A loop lysine, offering both a positive charge and a long aliphatic stem, was the most distinctive residue of the site on the target, a HIT domain-containing protein from Prevotella. The binder was a nanobody (VHH) of 114 residues. Every structure and effect described here came from computational prediction, and none was measured.

Target sequence: MKSDPKDCLYCQNNETLHSLMLEVTELSVSRVFIFKEQTYKGRCLVAYKDHVDDLNLLSDDNRNAFMDDVARVTRAMQKLFHPDKINYGAYSDTLEHLHFHLVPKYTGGPDFGGVFRMNPQNIYLTDGEYAQMAEALRKELE

Starting nanobody: QVQLVESGGGLVQVGGSLRLSCVVSGSISFDGLTGWYRQAPGKRREMVADIMVIGIKFYAGSVKGRFTISRDNAKKTSYLQMNNVKPEDTGVYYCRLNYKGSYWGQGTQVTVSS

Predicted starting complex, target first:
Amino acid sequence: MKSDPKDCLYCQNNETLHSLMLEVTELSVSRVFIFKEQTYKGRCLVAYKDHVDDLNLLSDDNRNAFMDDVARVTRAMQKLFHPDKINYGAYSDTLEHLHFHLVPKYTGGPDFGGVFRMNPQNIYLTDGEYAQMAEALRKELE
Amino acid sequence: QVQLVESGGGLVQVGGSLRLSCVVSGSISFDGLTGWYRQAPGKRREMVADIMVIGIKFYAGSVKGRFTISRDNAKKTSYLQMNNVKPEDTGVYYCRLNYKGSYWGQGTQVTVSS
Repeated sequence: MKSDPKDCLYCQNNETLHSLMLEVTELSVSRVFIFKEQTYKGRCLVAYKDHVDDLNLLSDDNRNAFMDDVARVTRAMQKLFHPDKINYGAYSDTLEHLHFHLVPKYTGGPDFGGVFRMNPQNIYLTDGEYAQMAEALRKELE
Repeated sequence: QVQLVESGGGLVQVGGSLRLSCVVSGSISFDGLTGWYRQAPGKRREMVADIMVIGIKFYAGSVKGRFTISRDNAKKTSYLQMNNVKPEDTGVYYCRLNYKGSYWGQGTQVTVSS
């Protein structure tokens, strides 16, 4: 591991984490979050449970379990949101803790056919709507 | 055969109101994301409003506070209530359902006159 957990928003469960996302549940080796910025309706994140800087640093068993967790979240998102596509992005230049963005995209919607924007800062839900989305996802992931 | 049929379009005066309806028929579940898109002449089709089966609603910034989307899952129907319409709301309005693929209606014309 190259990065320090003390500087990691996932490990510290800090104010920055809570400003960006809402934790939904834990899976076998992952924590699942809703991204608060919802330009891409239903956008989630899946972070590995421990501080690990890269996919290649996991054992085969843990890497397979992590990718299975990503796929479980994808299936839940497909059932709830019915996107035309889901884009997957693992961008760890500054936040090195292993995580994937799962970004649903819709024909005629933002950036279909191109690269998703990391934080458009455009569309936010109410606290009640976040809670409703989280509960729906949690039930699908049980 | 899946069909999405829009109704309720027409001519409306600036500041007025109009209600669009979209009925989905055929062998398809109405459990998906449904919504309304619009296209003005010379412009790309844009999202106006979307509503999830669980009721969470999304609006384009240009219509938020003026338009309201709703759905009646038992009737496989969505509605777009357009209040305080503006000239820039003029265009062809398309109903859409995302459920194991994208399905579109043929569109209904909305024309806002001053």

Residues were numbered sequentially along each chain, without an antibody numbering scheme. At the start, the lysine, target K41, lay against D50, M52 and F58 of the binder's CDR2, while CDR3 met target H82, D84 and T107. Each step was made on the running best, initially this design.

## Step 1: F58L

In the F58L variant, the binder's predicted hold on the target was far weaker. The CDR2 phenylalanine had rested against target K41 and L125. With leucine, the complex could not be modelled reliably, which suggested a need for the broad aromatic face. The edit was dropped.

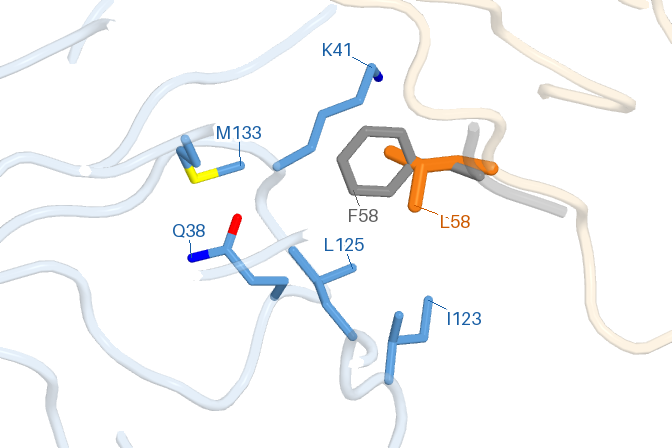
F58L beside target Q38, K41, I123 and L125, with the old side chain gray, the new one orange and target residues blue. Each close-up shows one of several predicted models, with close polar atoms joined by dashes; the text follows the consensus of the predictions, so the two can differ.

## Step 2: Y99L

For predicted binding, Y99L was about neutral. The CDR3 tyrosine had leaned on target H82, which leucine only grazed, so that contact appeared to contribute little. Tyrosine was retained.

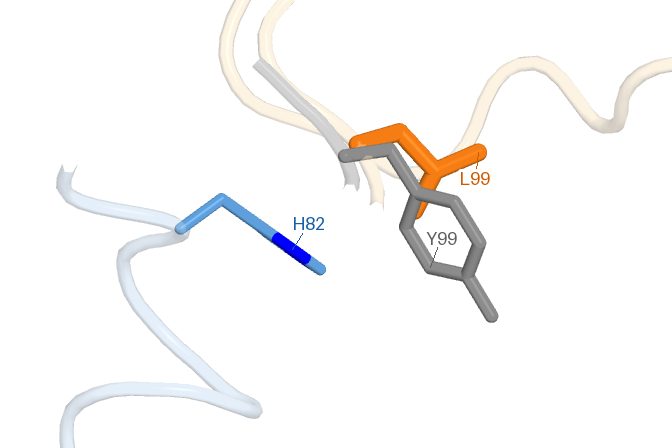
Y99L beside target H82.

## Step 3: G32R and D50G

On this prediction, G32R with D50G would have made binding far weaker. Binder G32 in CDR1 had skimmed target H82, and binder D50 had formed a salt bridge with target K41. No dependable arrangement emerged for the variant. Loss of the charge pair, the bulk of arginine or both could have been responsible, and neither edit was kept.

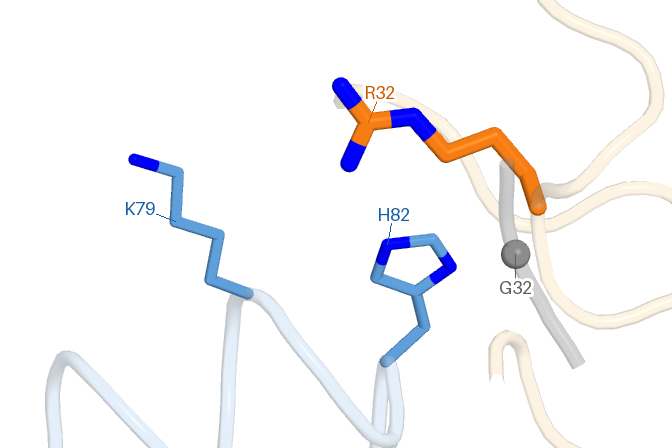
G32R with target K79 and H82.

## Step 4: L33W

What L33W produced was essentially unaltered predicted binding. The CDR1 leucine had lain against target Y106, whereas tryptophan met target K41 and F81 and hydrogen-bonded to the F81 backbone. Elsewhere, binder F58 gained contacts, but binder N98 lost its hydrogen bond to target D84. Gains and losses may have cancelled, and the edit was not adopted.

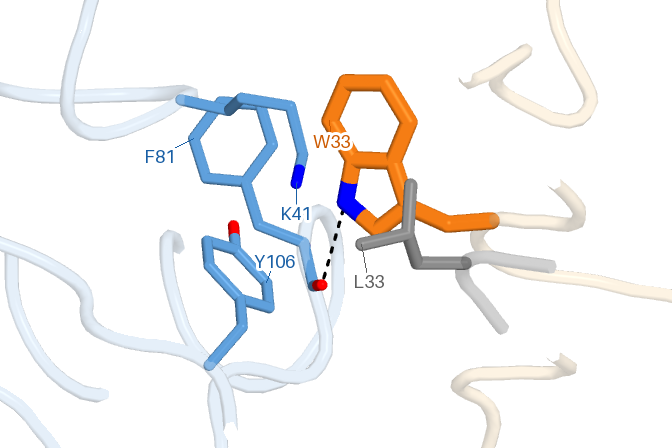
L33W among target K41, F81 and Y106.

## Step 5: N98S

N98S, when placed in the running best, left computed binding about where it was. Serine preserved this CDR3 residue's hydrogen bond to the backbone of target H82, but gave up packing against H82 and the bond to target D84. Those contacts seemed dispensable in this design. The running best stayed unchanged.

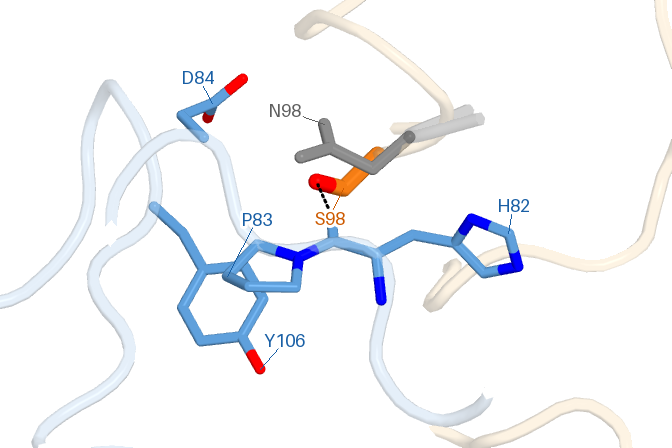
N98S near target H82, P83, D84 and Y106.

## Step 6: L33K

For the binder carrying L33K, modelled association was strongly disfavored relative to the running best. Leucine had contacted target Y106, while the lysine variant could not be placed with confidence. Since tryptophan had been tolerated, the likelier problem was positive charge in a largely nonpolar spot near target K41. Leucine stayed.

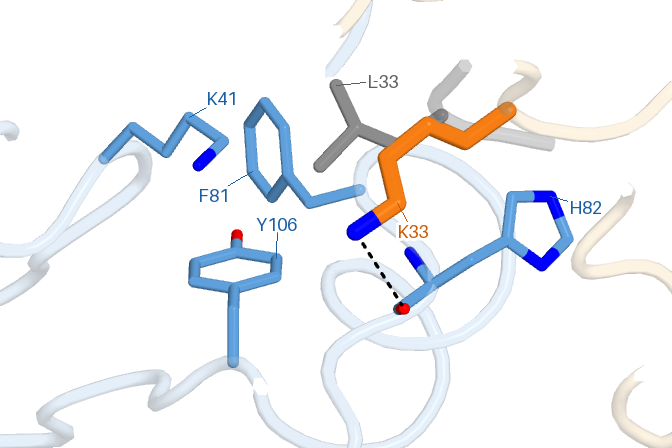
L33K with target K41, F81, H82 and Y106.

## Step 7: D31T and I54Y

With D31T and I54Y, the binder's predicted hold was weaker. Binder residue 31 in CDR1 only brushed target H82, before and after. In CDR2, tyrosine lay against target A136, and the backbone hydrogen bond from binder I54 to target Q132 was gone. The larger ring may have displaced the loop, although the edits were not separated. Both were discarded.

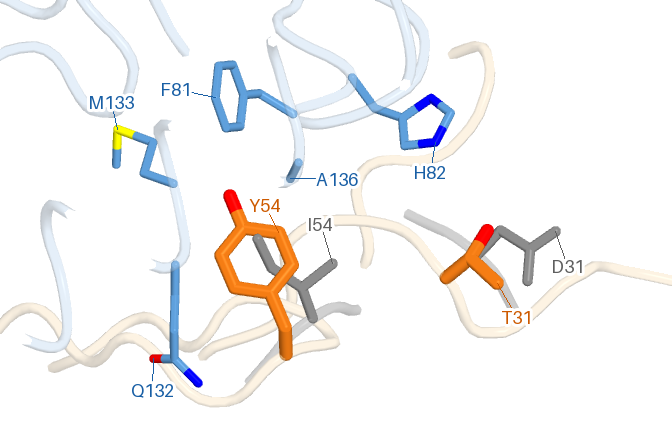
I54Y and D31T with target F81, H82, Q132, M133 and A136.

## Step 8: F58E and Y99Q

For predicted binding, F58E with Y99Q was detrimental. Glutamate formed a salt bridge with target K41 but lacked the ring's contact with target L125, and glutamine did not maintain the contact with target H82. The new charge pair apparently failed to offset these losses, and neither edit was retained.

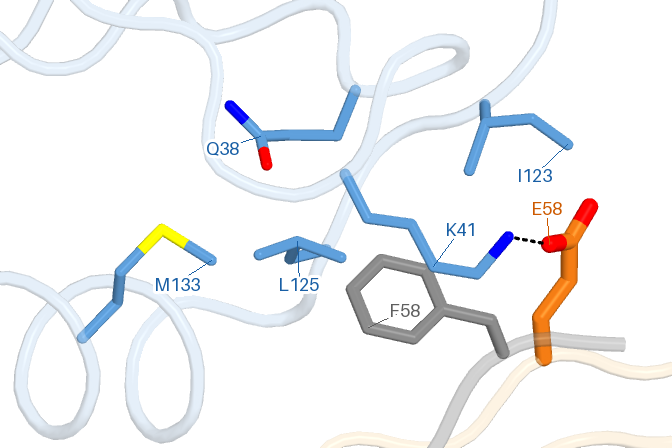
F58E beside target Q38, K41, I123 and L125.

## Step 9: F58M and G101S

On this prediction, F58M with G101S would have weakened binding. Methionine still reached target K41 and L125, while serine in CDR3 lost glycine's marginal contact with target D84. Hydrogen bonds also disappeared from binder I54 to target Q132 and from binder N98 and S102 to target D84. This suggested a wider shift, attributable to neither edit alone, and both were dropped.

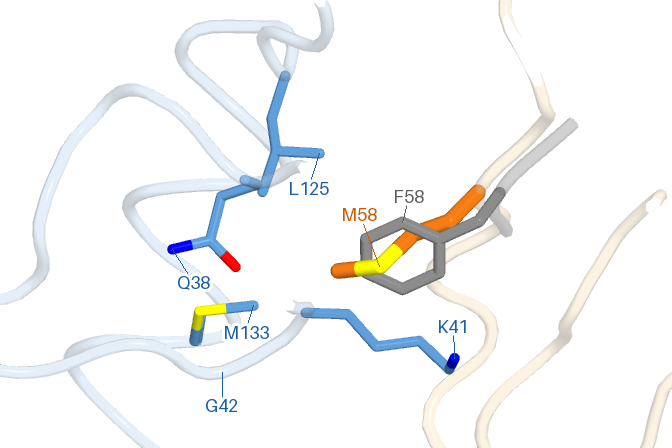
F58M near target Q38, K41, G42 and L125.

## Step 10: G32K

What G32K produced was weaker computed binding. Lysine settled against target H82, which glycine had scarcely reached, and binder Y99 lost its contact there. The added side chain may have crowded the histidine's surroundings or restricted the CDR1 backbone. Glycine was kept.

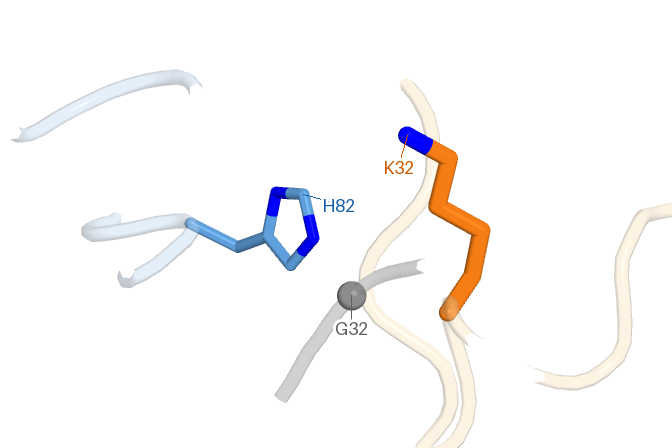
G32K beside target H82.

## Step 11: I56Y

I56Y, when placed in the running best, shifted predicted binding very unfavorably. The CDR2 isoleucine had nestled against target L125 and M133, and the tyrosine variant yielded no trustworthy complex. This nonpolar patch probably lacked room for a long, hydroxyl-tipped ring. The edit was rejected.

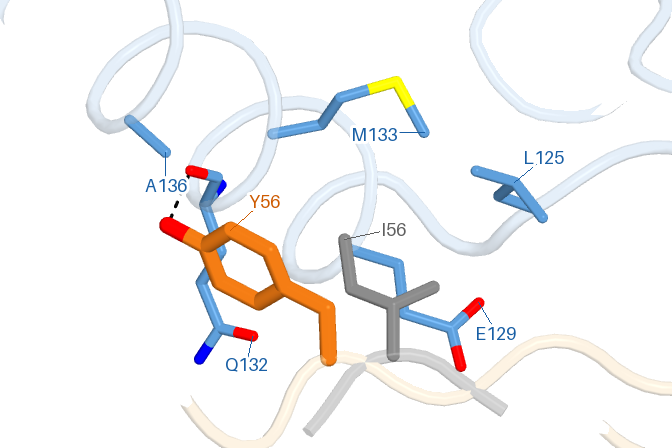
I56Y among target L125, E129, Q132, M133 and A136.

## Step 12: S102L

For the binder carrying S102L, predicted association was favored over the running best. This CDR3 position exchanged a hydrogen bond to target D84 for packing against target T107, whose methyl group could suit leucine. Binder D31 gained contact with target H82, and binder F58 with target Q38 and I123, while binder Y37 left target G108 and binder N98 left target H82. The benefit may therefore have involved a broader reseating. S102L was carried forward.

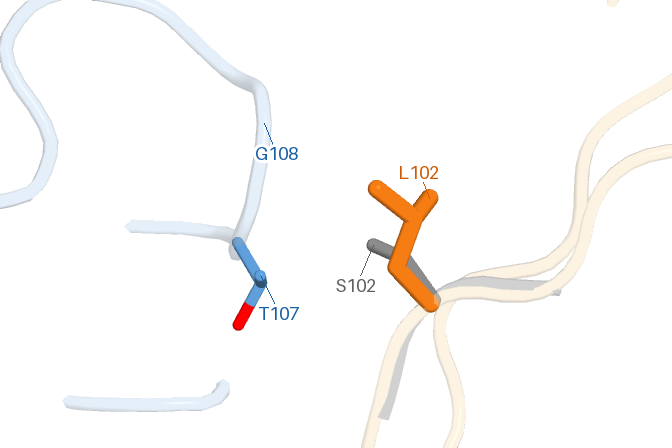
S102L near target T107 and G108, with the old binder superimposed on the new pose.

## Step 13: Y59F and N98I

In the variant with Y59F and N98I, the modelled hold was far weaker. Binder N98 had by then been hydrogen-bonding to target D84 and the T107 backbone, and isoleucine kept only its packing against target Y106. Binder residue 59 in CDR2 still grazed target I123, but neighboring F58 lost its contact there. The missing hydrogen bonds were a plausible cause, though Y59F could have contributed. Neither edit was kept.

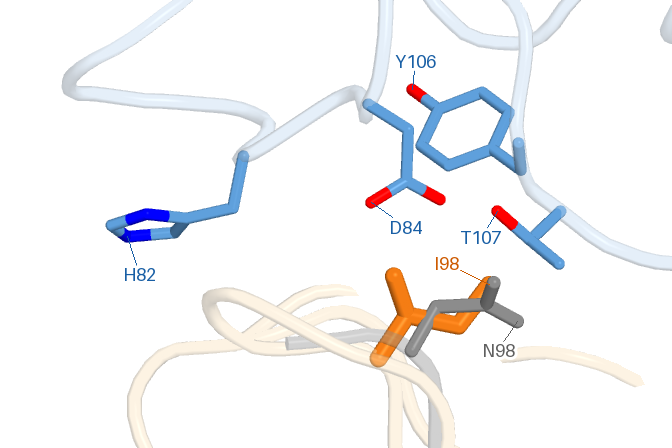
N98I with target H82, D84, Y106 and T107.

## Step 14: D31L and V53S

For predicted binding, D31L with V53S was beneficial. Leucine lay against target H82 as aspartate had, and serine in CDR2 remained at the fringe of target L80 while just reaching H82. A nonpolar partner may have suited the histidine ring, but the contacts did little to explain the gain or assign it. Both edits joined the running best.

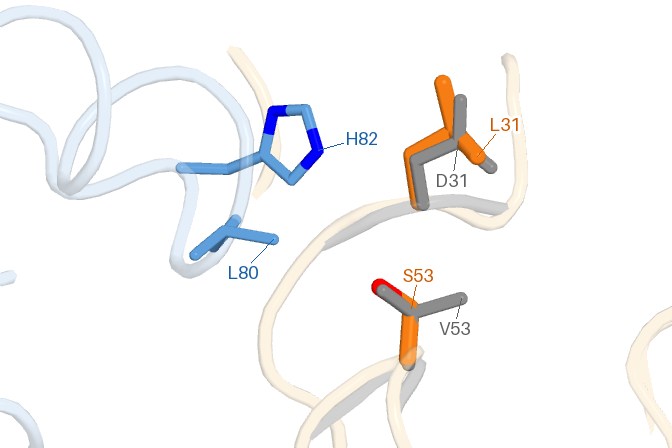
D31L and V53S beside target L80 and H82.

## Step 15: F58V

On this prediction, F58V would have made binding weaker. Phenylalanine had spanned target Q38, K41, I123 and L125, whereas valine reached only K41 and I123. Framework residue K64 of the binder also lost its hydrogen bond to the backbone of target Y124. New contacts from binder S53 and I56 apparently did not compensate, and phenylalanine stayed.

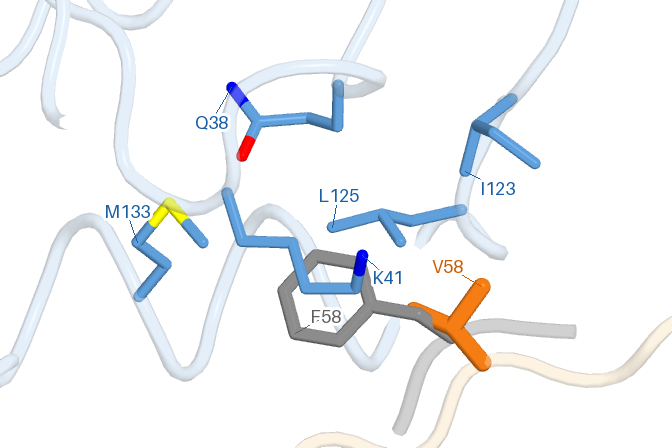
F58V among target Q38, K41, I123 and L125.

## Step 16: K57P

What K57P produced was tighter predicted binding. The CDR2 lysine had made only glancing contact with target L125 and E129, with no salt bridge, whereas proline sat against E129 in a target helix. Proline may also have stiffened the backbone between binder I56 and F58. The edit was carried forward.

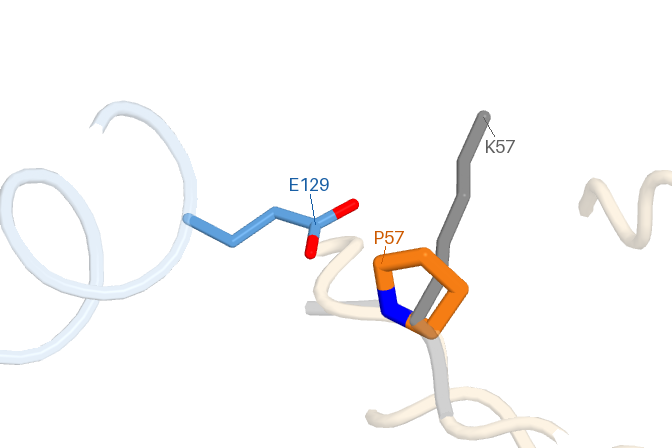
K57P beside target E129.

## Step 17: G101A

G101A, when placed in the running best, left computed binding essentially where it was. Glycine had brushed target D84, and alanine made no lasting contact, consistent with a peripheral position. The edit was not adopted.

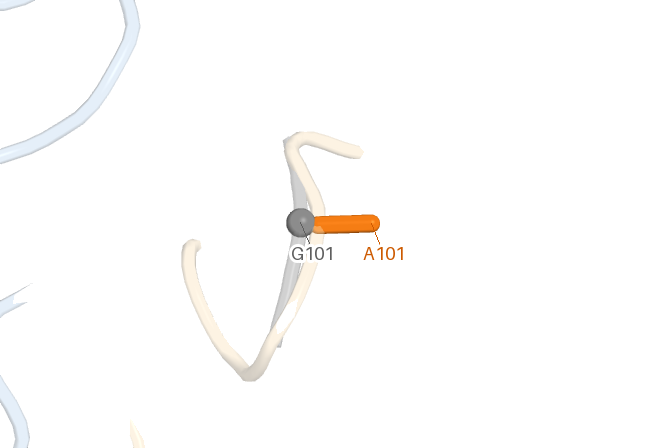
G101A, with no target residue near enough to be drawn.

## Step 18: G32N

For the binder carrying G32N, predicted association was disfavored relative to the running best. Unlike glycine, asparagine pressed against target H82 and hydrogen-bonded to its backbone. Binder F30, S53 and I54 also gained contacts, but binder L31 and Y99 left target H82, and binder N98 left target Y106. Like lysine, asparagine seemed to displace other partners of the histidine, and it was discarded.

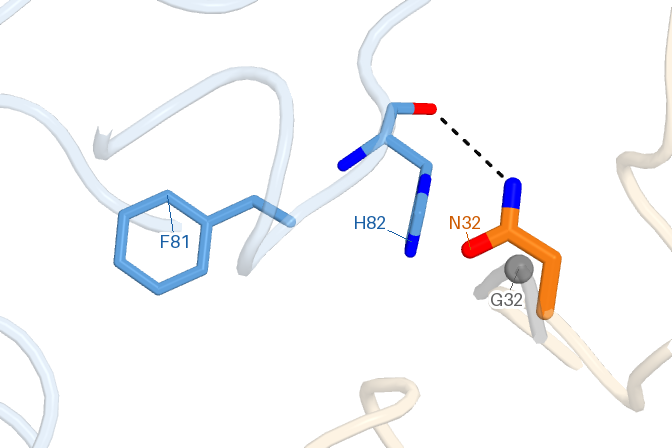
G32N with target F81 and H82.

## The resulting design and the target's preferences

The overall best design carried D31L, V53S, K57P and S102L. It was predicted to bind far better than the starting nanobody, and its interface was modelled with confidence.

Final nanobody: QVQLVESGGGLVQVGGSLRLSCVVSGSISFLGLTGWYRQAPGKRREMVADIMSIGIPFYAGSVKGRFTISRDNAKKTSYLQMNNVKPEDTGVYYCRLNYKGLYWGQGTQVTVSS

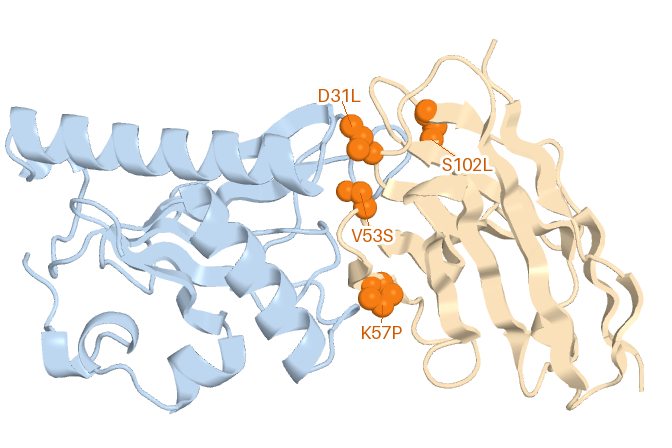
The whole final complex, with the target pale blue, the binder pale orange and side chains that differ from the start as orange spheres.

The predictions favored a largely hydrophobic CDR2 around target K41 and the nearby F81, L125 and M133, with binder D50 supplying the countercharge, M52 and I54 nonpolar packing, and P57 contact with target E129. Binder position 58 appeared to need its aromatic ring, since every variant without it fared worse, although the contacts did not explain why leucine cost most. Isoleucine was preferred to tyrosine at binder position 56, and position 33 accepted leucine or tryptophan but not lysine.

Around target H82, the predictions favored glycine at binder position 32, with leucine at 31 and serine at 53 supported only as a pair. Toward target D84, Y106 and T107, they favored leucine at binder position 102 and probably a small hydrogen-bonding side chain at 98, while 99 and 101 tolerated the single edits tried. They argued against trimming binder F58, adding bulk at 56, placing positive charge at 33 or introducing a side chain at 32, even one that made new contacts.